# Mutating a nanobody against acylphosphatase

The target is acylphosphatase from Litorilituus: MTTKQIKAIVSGKVQRVWFRANTQKKAIELGLTGQAINLANGNVEVIACGEQADIEQLIAWLHIGSEKAVVDKVEVEELESVATFTDFTTG

The starting nanobody, numbered sequentially rather than by an antibody scheme: EVQLQASGGGLVQAGGSLRLSCAASGSSLSTYLVAWYRQSPGKERELVAKSLLEFTNYADSVKGRFTISNDAAKNTVDLQMNSLKPEDTAVYYCNADPYYSLLRGYYSDGVWGQGTQVTVSS

This is the structural model for those sequences.
């Protein structure tokens, strides 16, 4: 059992296309906690915490995105010190 | 190192079908982010379809007509193109990106296959 936390910066046409809502839905299905936040530059920041295998599935999904999203790049950073999340929210 | 070869292009009448194939050698495509792009003269290369694991996504202009699929036995990623229109005329390229993965770590840039011409006559 390996618990990890990552931050992913997702660029492309990823705001106003239900990307955060679908990220939240996928994360909840995978048992992950964290958040998906629209950034001022048009990117989405995703923080996800949970089992490594489940995070891997979320990372793969982020490259594809919601139906109307066009994902250009997903930049992932593994986090050493983690904030505590009890759910998966959007902002 | 993975190497890609796209094939299956040709001349077809509007409403017809073609199946493009992107064959890989050197590595299995099963865990790569694989995409098909196309480029018409004077235009920028545009995404057509992409696939990673069980997930797929398509450009709006091809949804419902094109299907991307993986054939693990042949180590190919195929693009089935149905209901073709003259505006689908382009050189089609495949791309394989080893993308960042916690299980495999970070990999370098992806690779491109040579293009294959698709021409749809009216």
């Amino acid at each position: 059992m390996t618990t990890k936390q990552i931050k992913a910066i997702v660029s492309g046409k990823v705001q106003r296309v239900w990307f955060r809502a679908n990220t939240q839905k996928k994360a909840i299905e995978l048992g992950l906690t964290g958040q998906a936040i629209n950034l001022a530059n048009g990117n989405v920041e995703v923080i996800a915490c949970g089992e490594q295998a489940d995070i891997e599935q979320l990372i793969a999904w982020l490259h594809i995105g919601s139906e109307k999203a066009v994902v250009d790049k997903v930049e992932v950073e593994e986090l050493e010190s983690v904030a505590t999340f009890t759910d998966f929210t959007t902002g | 190192e993975v190497q890609l070869q796209a094939s299956g292009g040709g001349l077809v009448q509007a409403g017809g079908s073609l199946r493009l194939s992107c064959a890989a050698s050197g590595s299995s495509l099963s865990t790569y982010l694989v995409a098909w792009y196309r480029q018409s003269p004077g235009k920028e290369r545009e995404l057509v379809a992409k696939s990673l694991l069980e997930f797929t996504n398509y450009a709006d202009s091809v949804k419902g007509r094109f299907t991307i699929s993986n054939d693990a036995a042949k180590n190919t990623v195929d693009l089935q193109m149905n209901s073709l229109k003259p505006e689908d005329t382009a050189v089609y390229y495949c791309n394989a990106d080893p993308y960042y993965s916690l299980l495999r770590g970070y990999y370098s840039d992806g690779v491109w296959g040579q293009g294959t011409q698709v021409t749809v006559s009216s």

All structures and outcomes here are a model's predictions, untested by experiment.

## Trial 1: Phe55Val

Problem: What happens when Phe55Val puts a small, branched side chain in the binder's CDR2?

Solution: The result is a large predicted loss. Phe55 rests against target Lys26, Ala60, Trp61 and Ile64, and with valine the model cannot place the binder reliably. Valine is also hydrophobic, but probably too short to cover this helical patch.

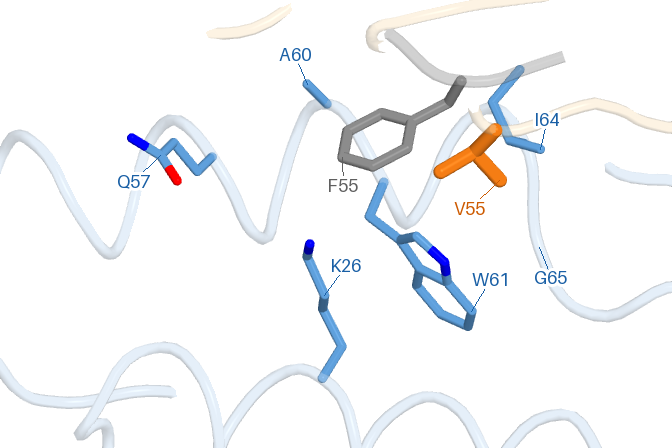
Phe55Val, with the old side chain gray, the new one orange, and target residues including Lys26, Trp61 and Ile64 blue. These views use one predicted model apiece and draw its polar contacts as dashes; the text counts only contacts that most of the models share.

## Trial 2: Asn57Asp and Leu103Thr

Problem: How does the starting design respond to Asn57Asp in CDR2 and Leu103Thr in CDR3?

Solution: It becomes less likely to bind, by the model. Asn57 hydrogen-bonds to the backbone of target Ile64 and Ser66, whereas aspartate only leans on Ile64, perhaps because it lacks the amide's hydrogen-bond donor. Thr103 replaces leucine's packing against target Glu56 with hydrogen bonds, but the pair still falls short.

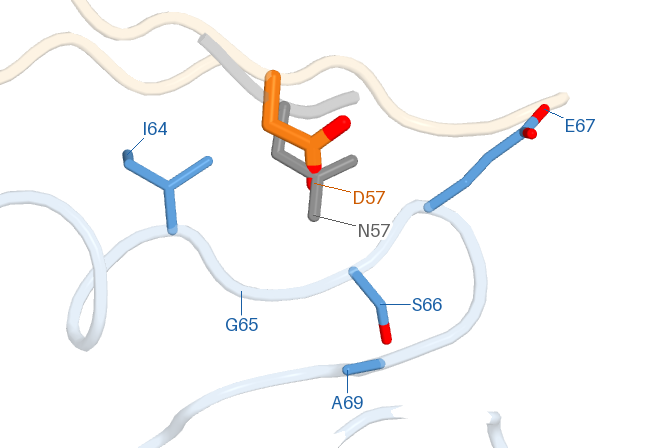
Asn57Asp beside target Ile64, Gly65, Ser66 and Glu67.

## Trial 3: Leu33Asp and Leu52Phe

Problem: Leu33Asp adds a charge to CDR1, and Leu52Phe adds a ring to CDR2. What follows?

Solution: A large loss is predicted. Leu33 grazes target His63 and Ile64, while Leu52 lies against Ala60 and Ile64. The variant has no dependable binding position. A carboxylate near nonpolar surface and a crowding ring are both plausible causes.

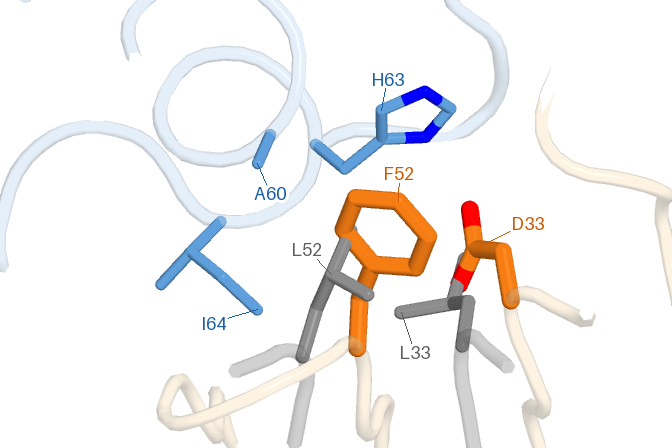
Leu52Phe and Leu33Asp near target Ala60, His63 and Ile64.

## Trial 4: Leu52Arg, Phe55Gln and Thr56Met

Problem: What comes of changing CDR2 with Leu52Arg, Phe55Gln and Thr56Met?

Solution: By the model, binding is far less likely. All three original residues meet target Ile64, Thr56 only faintly, and no convincing complex forms without them. Charged arginine and polar glutamine probably suit the surface around target Ala60 and Ile64 poorly.

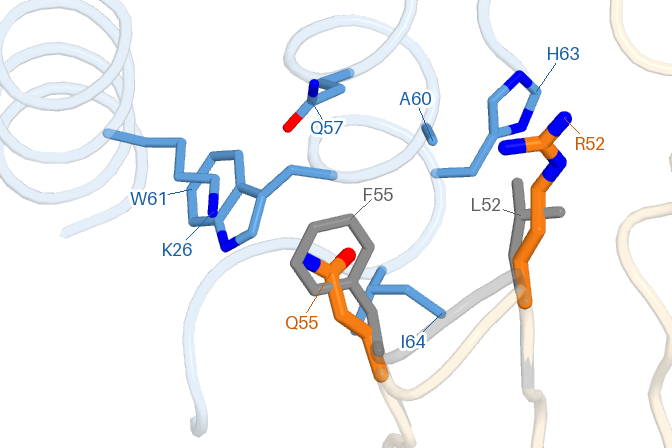
Phe55Gln and Leu52Arg with target Lys26, Ala60, Trp61 and Ile64.

## Trial 5: Phe55Trp

Problem: Phe55Trp enlarges the aromatic side chain in CDR2. How does the design fare?

Solution: It makes a large predicted gain and becomes the best design so far. Trp55 meets the same target residues as phenylalanine (Lys26, Ala60, Trp61 and Ile64), and its broader ring probably covers them more fully. Binder Leu53 leaves target Ala60, while CDR3 adds contacts: Leu102 and Leu103 with target Glu56, and Tyr107 with target Glu75.

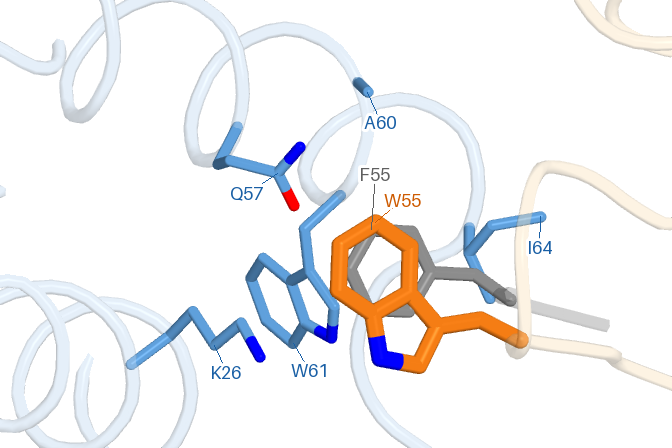
Phe55Trp among target Lys26, Ala60, Trp61 and Ile64.

## Trial 6: Lys50Asn and Leu102Arg

Problem: With Trp55 carried forward, what do Lys50Asn in CDR2 and Leu102Arg in CDR3 do?

Solution: They bring a large predicted loss. Lys50 hydrogen-bonds to the backbone of target His63 and Val71, but the shorter asparagine keeps only the packing against Ile64. Leu102 nestles among target Ile6, Gln52, Ile55, Glu56 and Glu78, whereas arginine leaves that site and merely brushes the surface around His63 and Val74. Either change could be responsible.

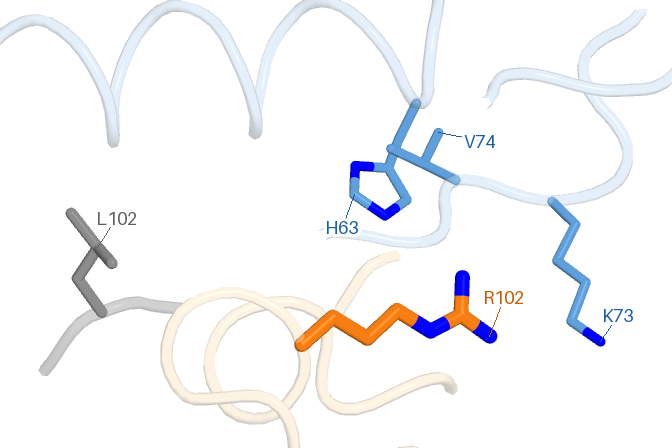
Leu102Arg near target His63, Lys73 and Val74, with the old binder laid onto the new pose.

## Trial 7: Trp55Ser and Tyr99Lys

Problem: How do Trp55Ser in CDR2 and Tyr99Lys in CDR3 affect the binder?

Solution: It is much less likely to bind, according to the model. Trp55 covers the patch around target Trp61, and Tyr99 lies on target Ile59, Ala60 and His63. With serine and lysine the binder's placement is uncertain, plausibly because so much aromatic packing surface disappears.

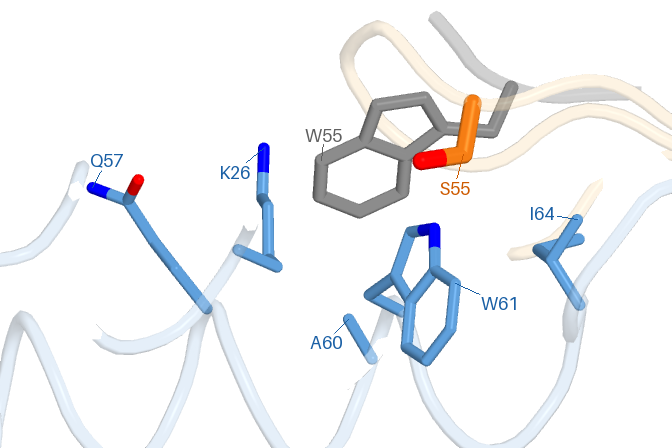
Trp55Ser facing target Lys26, Ala60, Trp61 and Ile64.

## Trial 8: Trp55Phe, Tyr99Met and Tyr107Ser

Problem: What if Trp55Phe restores the original ring while Tyr99Met and Tyr107Ser alter CDR3?

Solution: The model predicts a loss. Phe55 retains target Ala60, Trp61 and Ile64 but misses Lys26. Neither Met99 nor Ser107 holds a lasting contact, so Tyr99's packing goes, along with Tyr107's contacts to target Glu75 and the Val76 backbone. Each mutation may contribute.

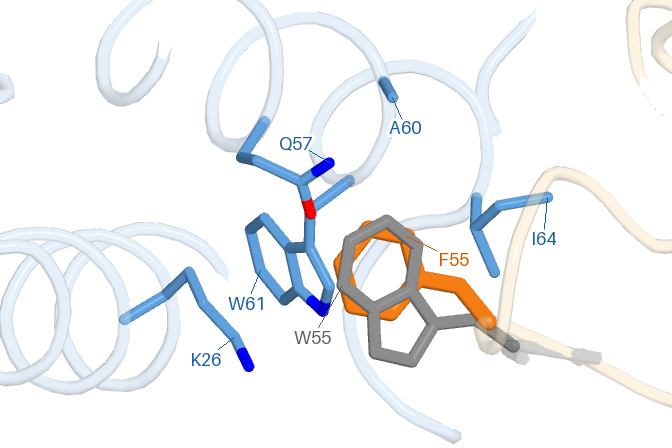
Trp55Phe with target Lys26, Ala60, Trp61 and Ile64.

## Trial 9: Tyr100Val and Ser101Arg

Problem: Tyr100Val shrinks one CDR3 residue, and Ser101Arg lengthens its neighbor. What is the effect?

Solution: Binding becomes less likely in the model. Tyr100's packing against target Val76 and Ser101's hydrogen bond to target Glu56 vanish, and neither replacement finds a steady partner. The binder also shifts, suggesting that the original pair helps position the loop in this design.

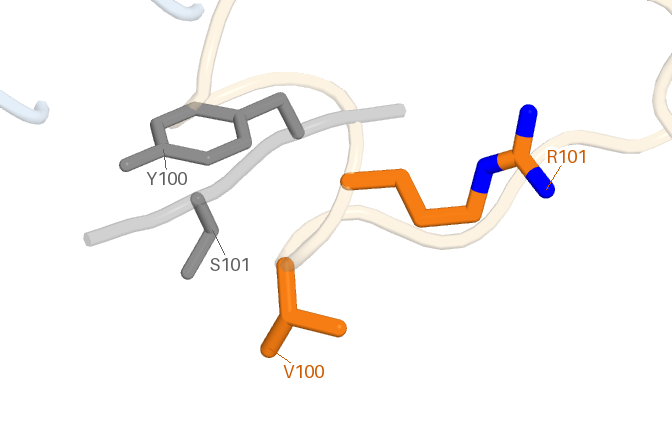
Tyr100Val and Ser101Arg, with no target residue close enough to be drawn.

## Trial 10: Leu52His and Tyr100Ile

Problem: Where do Leu52His in CDR2 and Tyr100Ile in CDR3 lead?

Solution: They lead to a large predicted loss. Leu52 contacts target Ala60 and Ile64, and Tyr100 contacts target Val76, but the variant yields no trustworthy arrangement to compare. Histidine's polar ring may fit poorly beside Ile64, although its effect cannot be separated from that of Tyr100Ile.

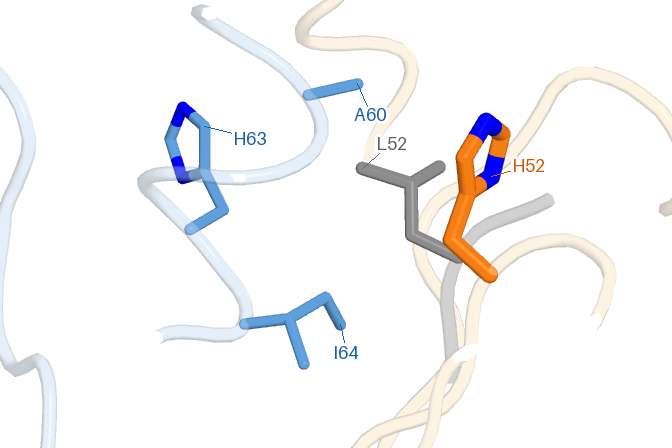
Leu52His beside target Ala60, His63 and Ile64.

## Trial 11: Trp55Ile and Tyr99Arg

Problem: How does the binder fare with an aliphatic residue from Trp55Ile and a charge from Tyr99Arg?

Solution: The model finds it far less likely to bind. Both original rings press on the target helix bearing Ala60, and without them the binder has no well-defined position. Together with Phe55Val, this suggests that hydrophobicity alone is insufficient at position 55.

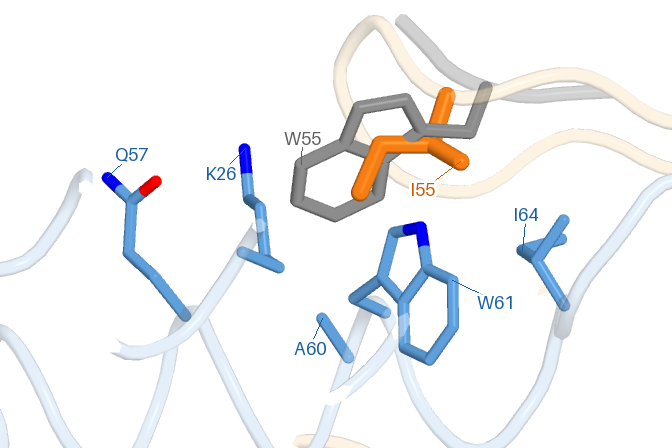
Trp55Ile near target Lys26, Ala60, Trp61 and Ile64.

## Trial 12: Glu54Gln, Trp55Phe and Ser108Asp

Problem: What results from Glu54Gln and Trp55Phe in CDR2, plus Ser108Asp in CDR3?

Solution: The combination is a predicted loss. Gln54 forms a hydrogen bond to target Gln57 that glutamate lacks, and position 108 has no stable contact either way. Phe55 again misses target Lys26, making the smaller ring a likely cause, given the direct comparison in trial 5.

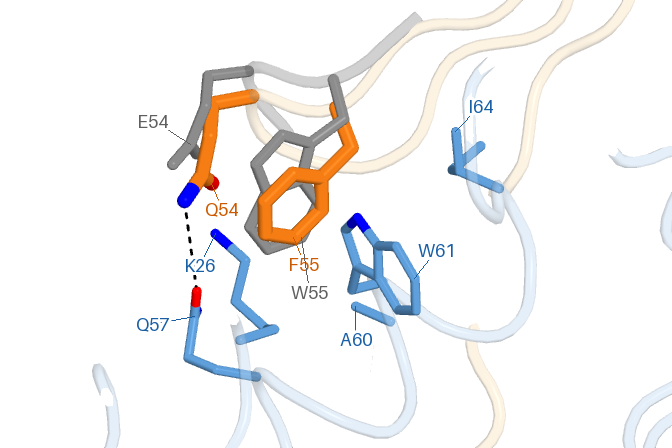
Trp55Phe and Glu54Gln with target Lys26, Gln57, Trp61 and Ile64.

## Trial 13: Thr56Arg

Problem: What does Thr56Arg, a long, positive side chain in CDR2, do alone?

Solution: It makes the design less likely to bind, by the model. Both side chains only skim target Ile64, so local contacts do not explain the result. The binder shifts, however, and loses contacts elsewhere, including Asn57's hydrogen bond to the backbone of target Ala69.

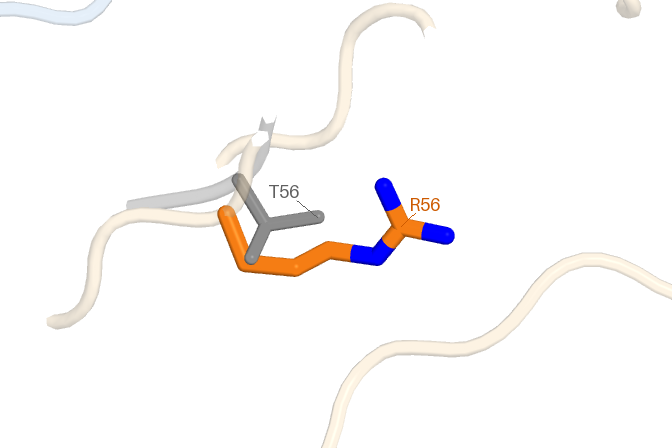
Thr56Arg, with no target residue near enough to appear.

## Trial 14: Lys50Asn and Leu102Phe

Problem: What happens when Lys50Asn is paired with Leu102Phe?

Solution: The predicted loss is large. Phe102 preserves leucine's contacts around target Ile55 and Glu56, but Asn50 again drops the hydrogen bonds to the backbone of target His63 and Val71. That recurrence suggests lysine's reach matters, though Lys50Asn is not tested alone and some neighboring CDR3 contacts also disappear.

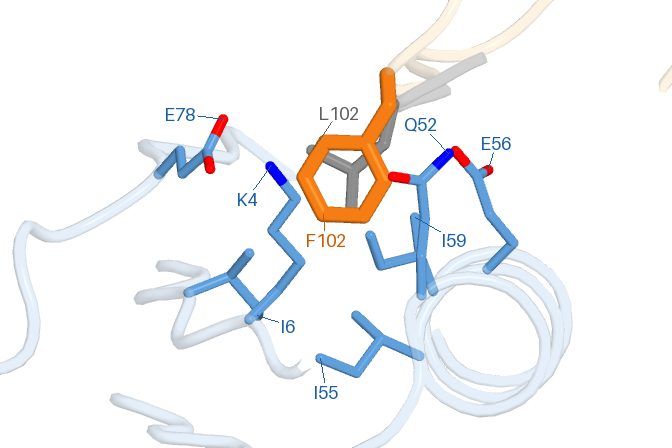
Leu102Phe among target Ile6, Gln52, Ile55, Glu56 and Glu78.

## Trial 15: Leu52Thr and Asp97Ile

Problem: Leu52Thr shortens a CDR2 side chain, and Asp97Ile removes a CDR3 charge. What follows?

Solution: A gain is predicted, and both mutations join Trp55 in the best design so far. Thr52 keeps target Ile64 but gives up Ala60, and residue 97 has no steady target contact before or after. The binder shifts, bringing Leu33 onto target Ile64 and Tyr99 onto target Glu56 and Gln57, while binder Asp60 loses its salt bridge to target Lys68. The benefit may come from this repositioning, and neither mutation can be credited alone.

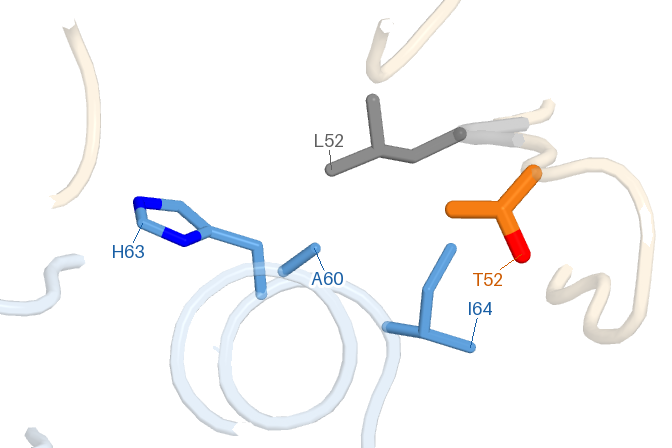
Leu52Thr next to target Ala60, His63 and Ile64.

## Trial 16: Thr56Glu

Problem: How does this design respond to a negative charge from Thr56Glu?

Solution: Predicted binding is essentially unchanged, so Thr56 stays. Glutamate, like threonine, makes only glancing contact with target Ile64, and its charge apparently finds no partner.

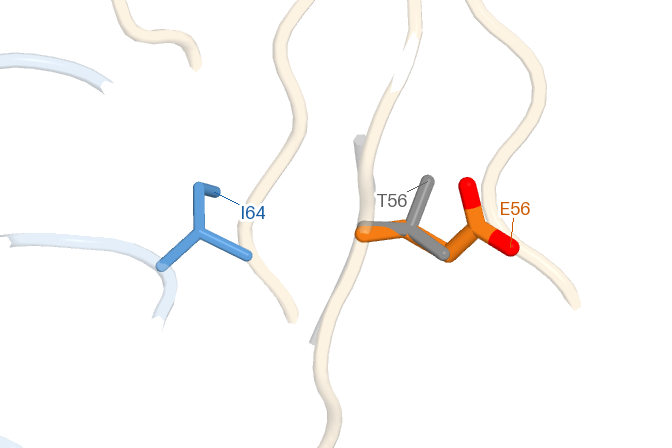
Thr56Glu beside target Ile64.

## Trial 17: Tyr99Pro, Leu102His and Leu103Arg

Problem: What is the effect of Tyr99Pro, Leu102His and Leu103Arg together in CDR3?

Solution: They produce a large predicted loss. Tyr99 lies against target Glu56, Gln57 and Ala60, Leu102 against target Ala60 and His63, and Leu103 against target Gln52 and Glu56. The variant cannot be placed with confidence. Proline may distort the loop, and the polar replacements may spoil its packing.

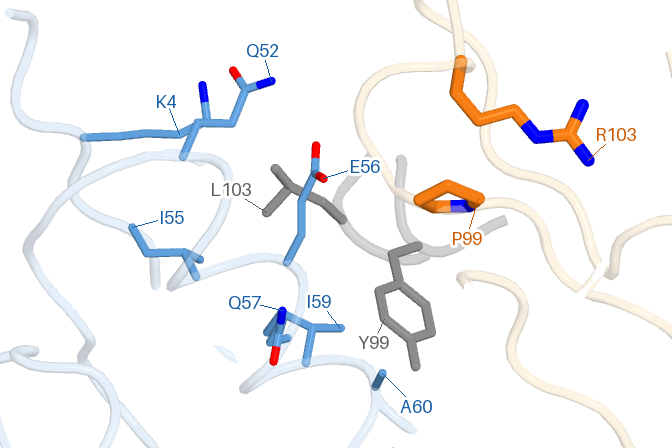
Leu103Arg and Tyr99Pro near target Gln52, Glu56, Gln57 and Ala60, with the variant laid onto the earlier design's pose.

## Trial 18: Thr52Tyr and Tyr107Ile

Problem: Thr52Tyr adds a tyrosine to CDR2, and Tyr107Ile takes one from CDR3. How does the exchange turn out?

Solution: By the model, the variant is far less likely to bind. Tyr107 packs against target His63 and hydrogen-bonds to it and to the Val74 backbone. Isoleucine, with neither ring nor hydroxyl, only grazes target His63 and Asp72. Tyr52 keeps target Ile64 and adds Ala60, so the loss may stem from position 107, although bulk at 52 could also contribute.

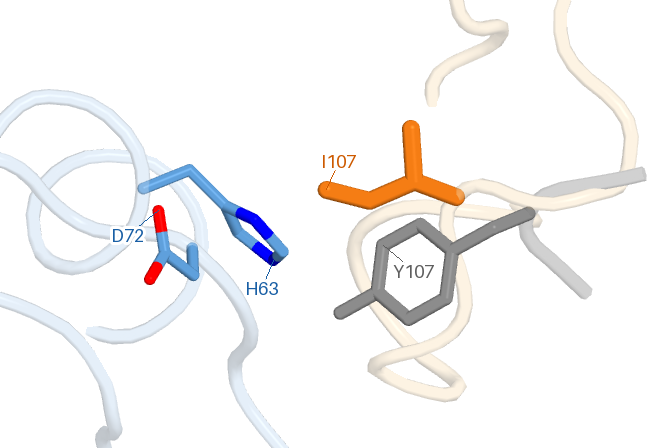
Tyr107Ile near target His63 and Asp72, with the old binder laid onto the new pose.

## Trial 19: Glu54Gln, Thr56Arg and Tyr100Arg

Problem: Glu54Gln and Thr56Arg in CDR2 and Tyr100Arg in CDR3 make the binder more positive. What is the outcome?

Solution: This is a predicted gain, and all three are kept. Gln54 adds a hydrogen bond to target Gln57. Like the residues they replace, Arg56 only brushes target Ile64, and Arg100 target Glu56. Binder Leu103 gains target Ile59, while binder Arg104 loses its salt bridge to Glu56. The new hydrogen bond may help, but Glu54Gln also appears in a losing combination and Thr56Arg alone hurts an earlier design, so the cause remains unclear.

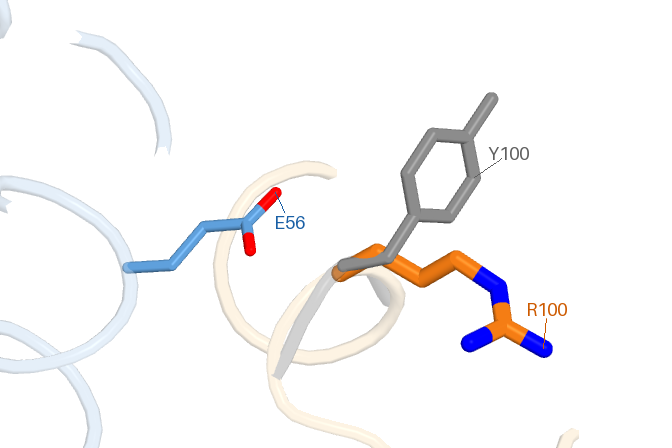
Tyr100Arg beside target Glu56.

## The resulting design

The best design overall comes from trial 19. It carries Leu52Thr, Glu54Gln, Phe55Trp, Thr56Arg, Asp97Ile and Tyr100Arg, and shows a large predicted gain over the start, with a confidently modelled interface.

Its sequence is: EVQLQASGGGLVQAGGSLRLSCAASGSSLSTYLVAWYRQSPGKERELVAKSTLQWRNYADSVKGRFTISNDAAKNTVDLQMNSLKPEDTAVYYCNAIPYRSLLRGYYSDGVWGQGTQVTVSS

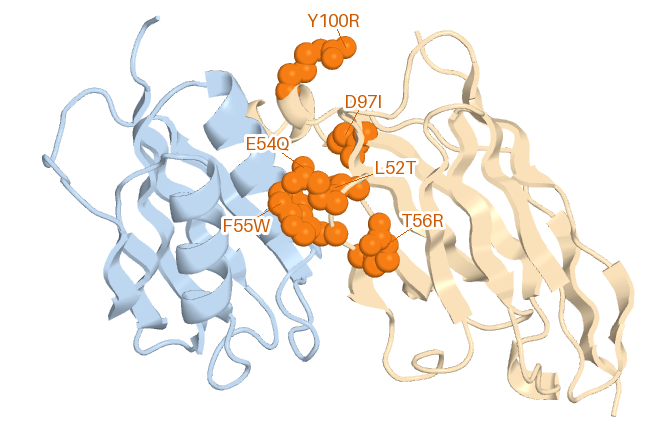
The whole final complex, with the target pale blue, the binder pale orange, and side chains that differ from the start as orange spheres.

## What this target wants from a binder

The predictions favor a binder that covers the target helix from Gln52 to Ile64 with CDR2 and CDR3. The clearest preference is for a large aromatic residue at binder position 55, against target Lys26, Trp61 and Ile64. Tryptophan outperforms phenylalanine, and every variant without a ring there loses its reliable placement.

Nearby, the predictions favor hydrogen-bond donors that reach the target backbone: binder Lys50 to target His63, and binder Asn57 to target Ile64, Ser66 and Ala69. Binder Gln54 can bond to target Gln57. Beside target Ile64, nonpolar leucine at binder position 33 and modest-sized threonine or leucine at 52 appear suitable. In CDR3, Tyr99, Leu102 and Leu103 supply packing along the helix, while Tyr107 offers a ring and hydrogen bonding to target His63 and a bond to the Val74 backbone.

The predictions argue against shrinking position 55. Less directly, because the mutations come in combinations, they also disfavor rings or arginine at 52, a shorter residue at 50, acids at 33 or 57, and charges in place of CDR3's packing residues.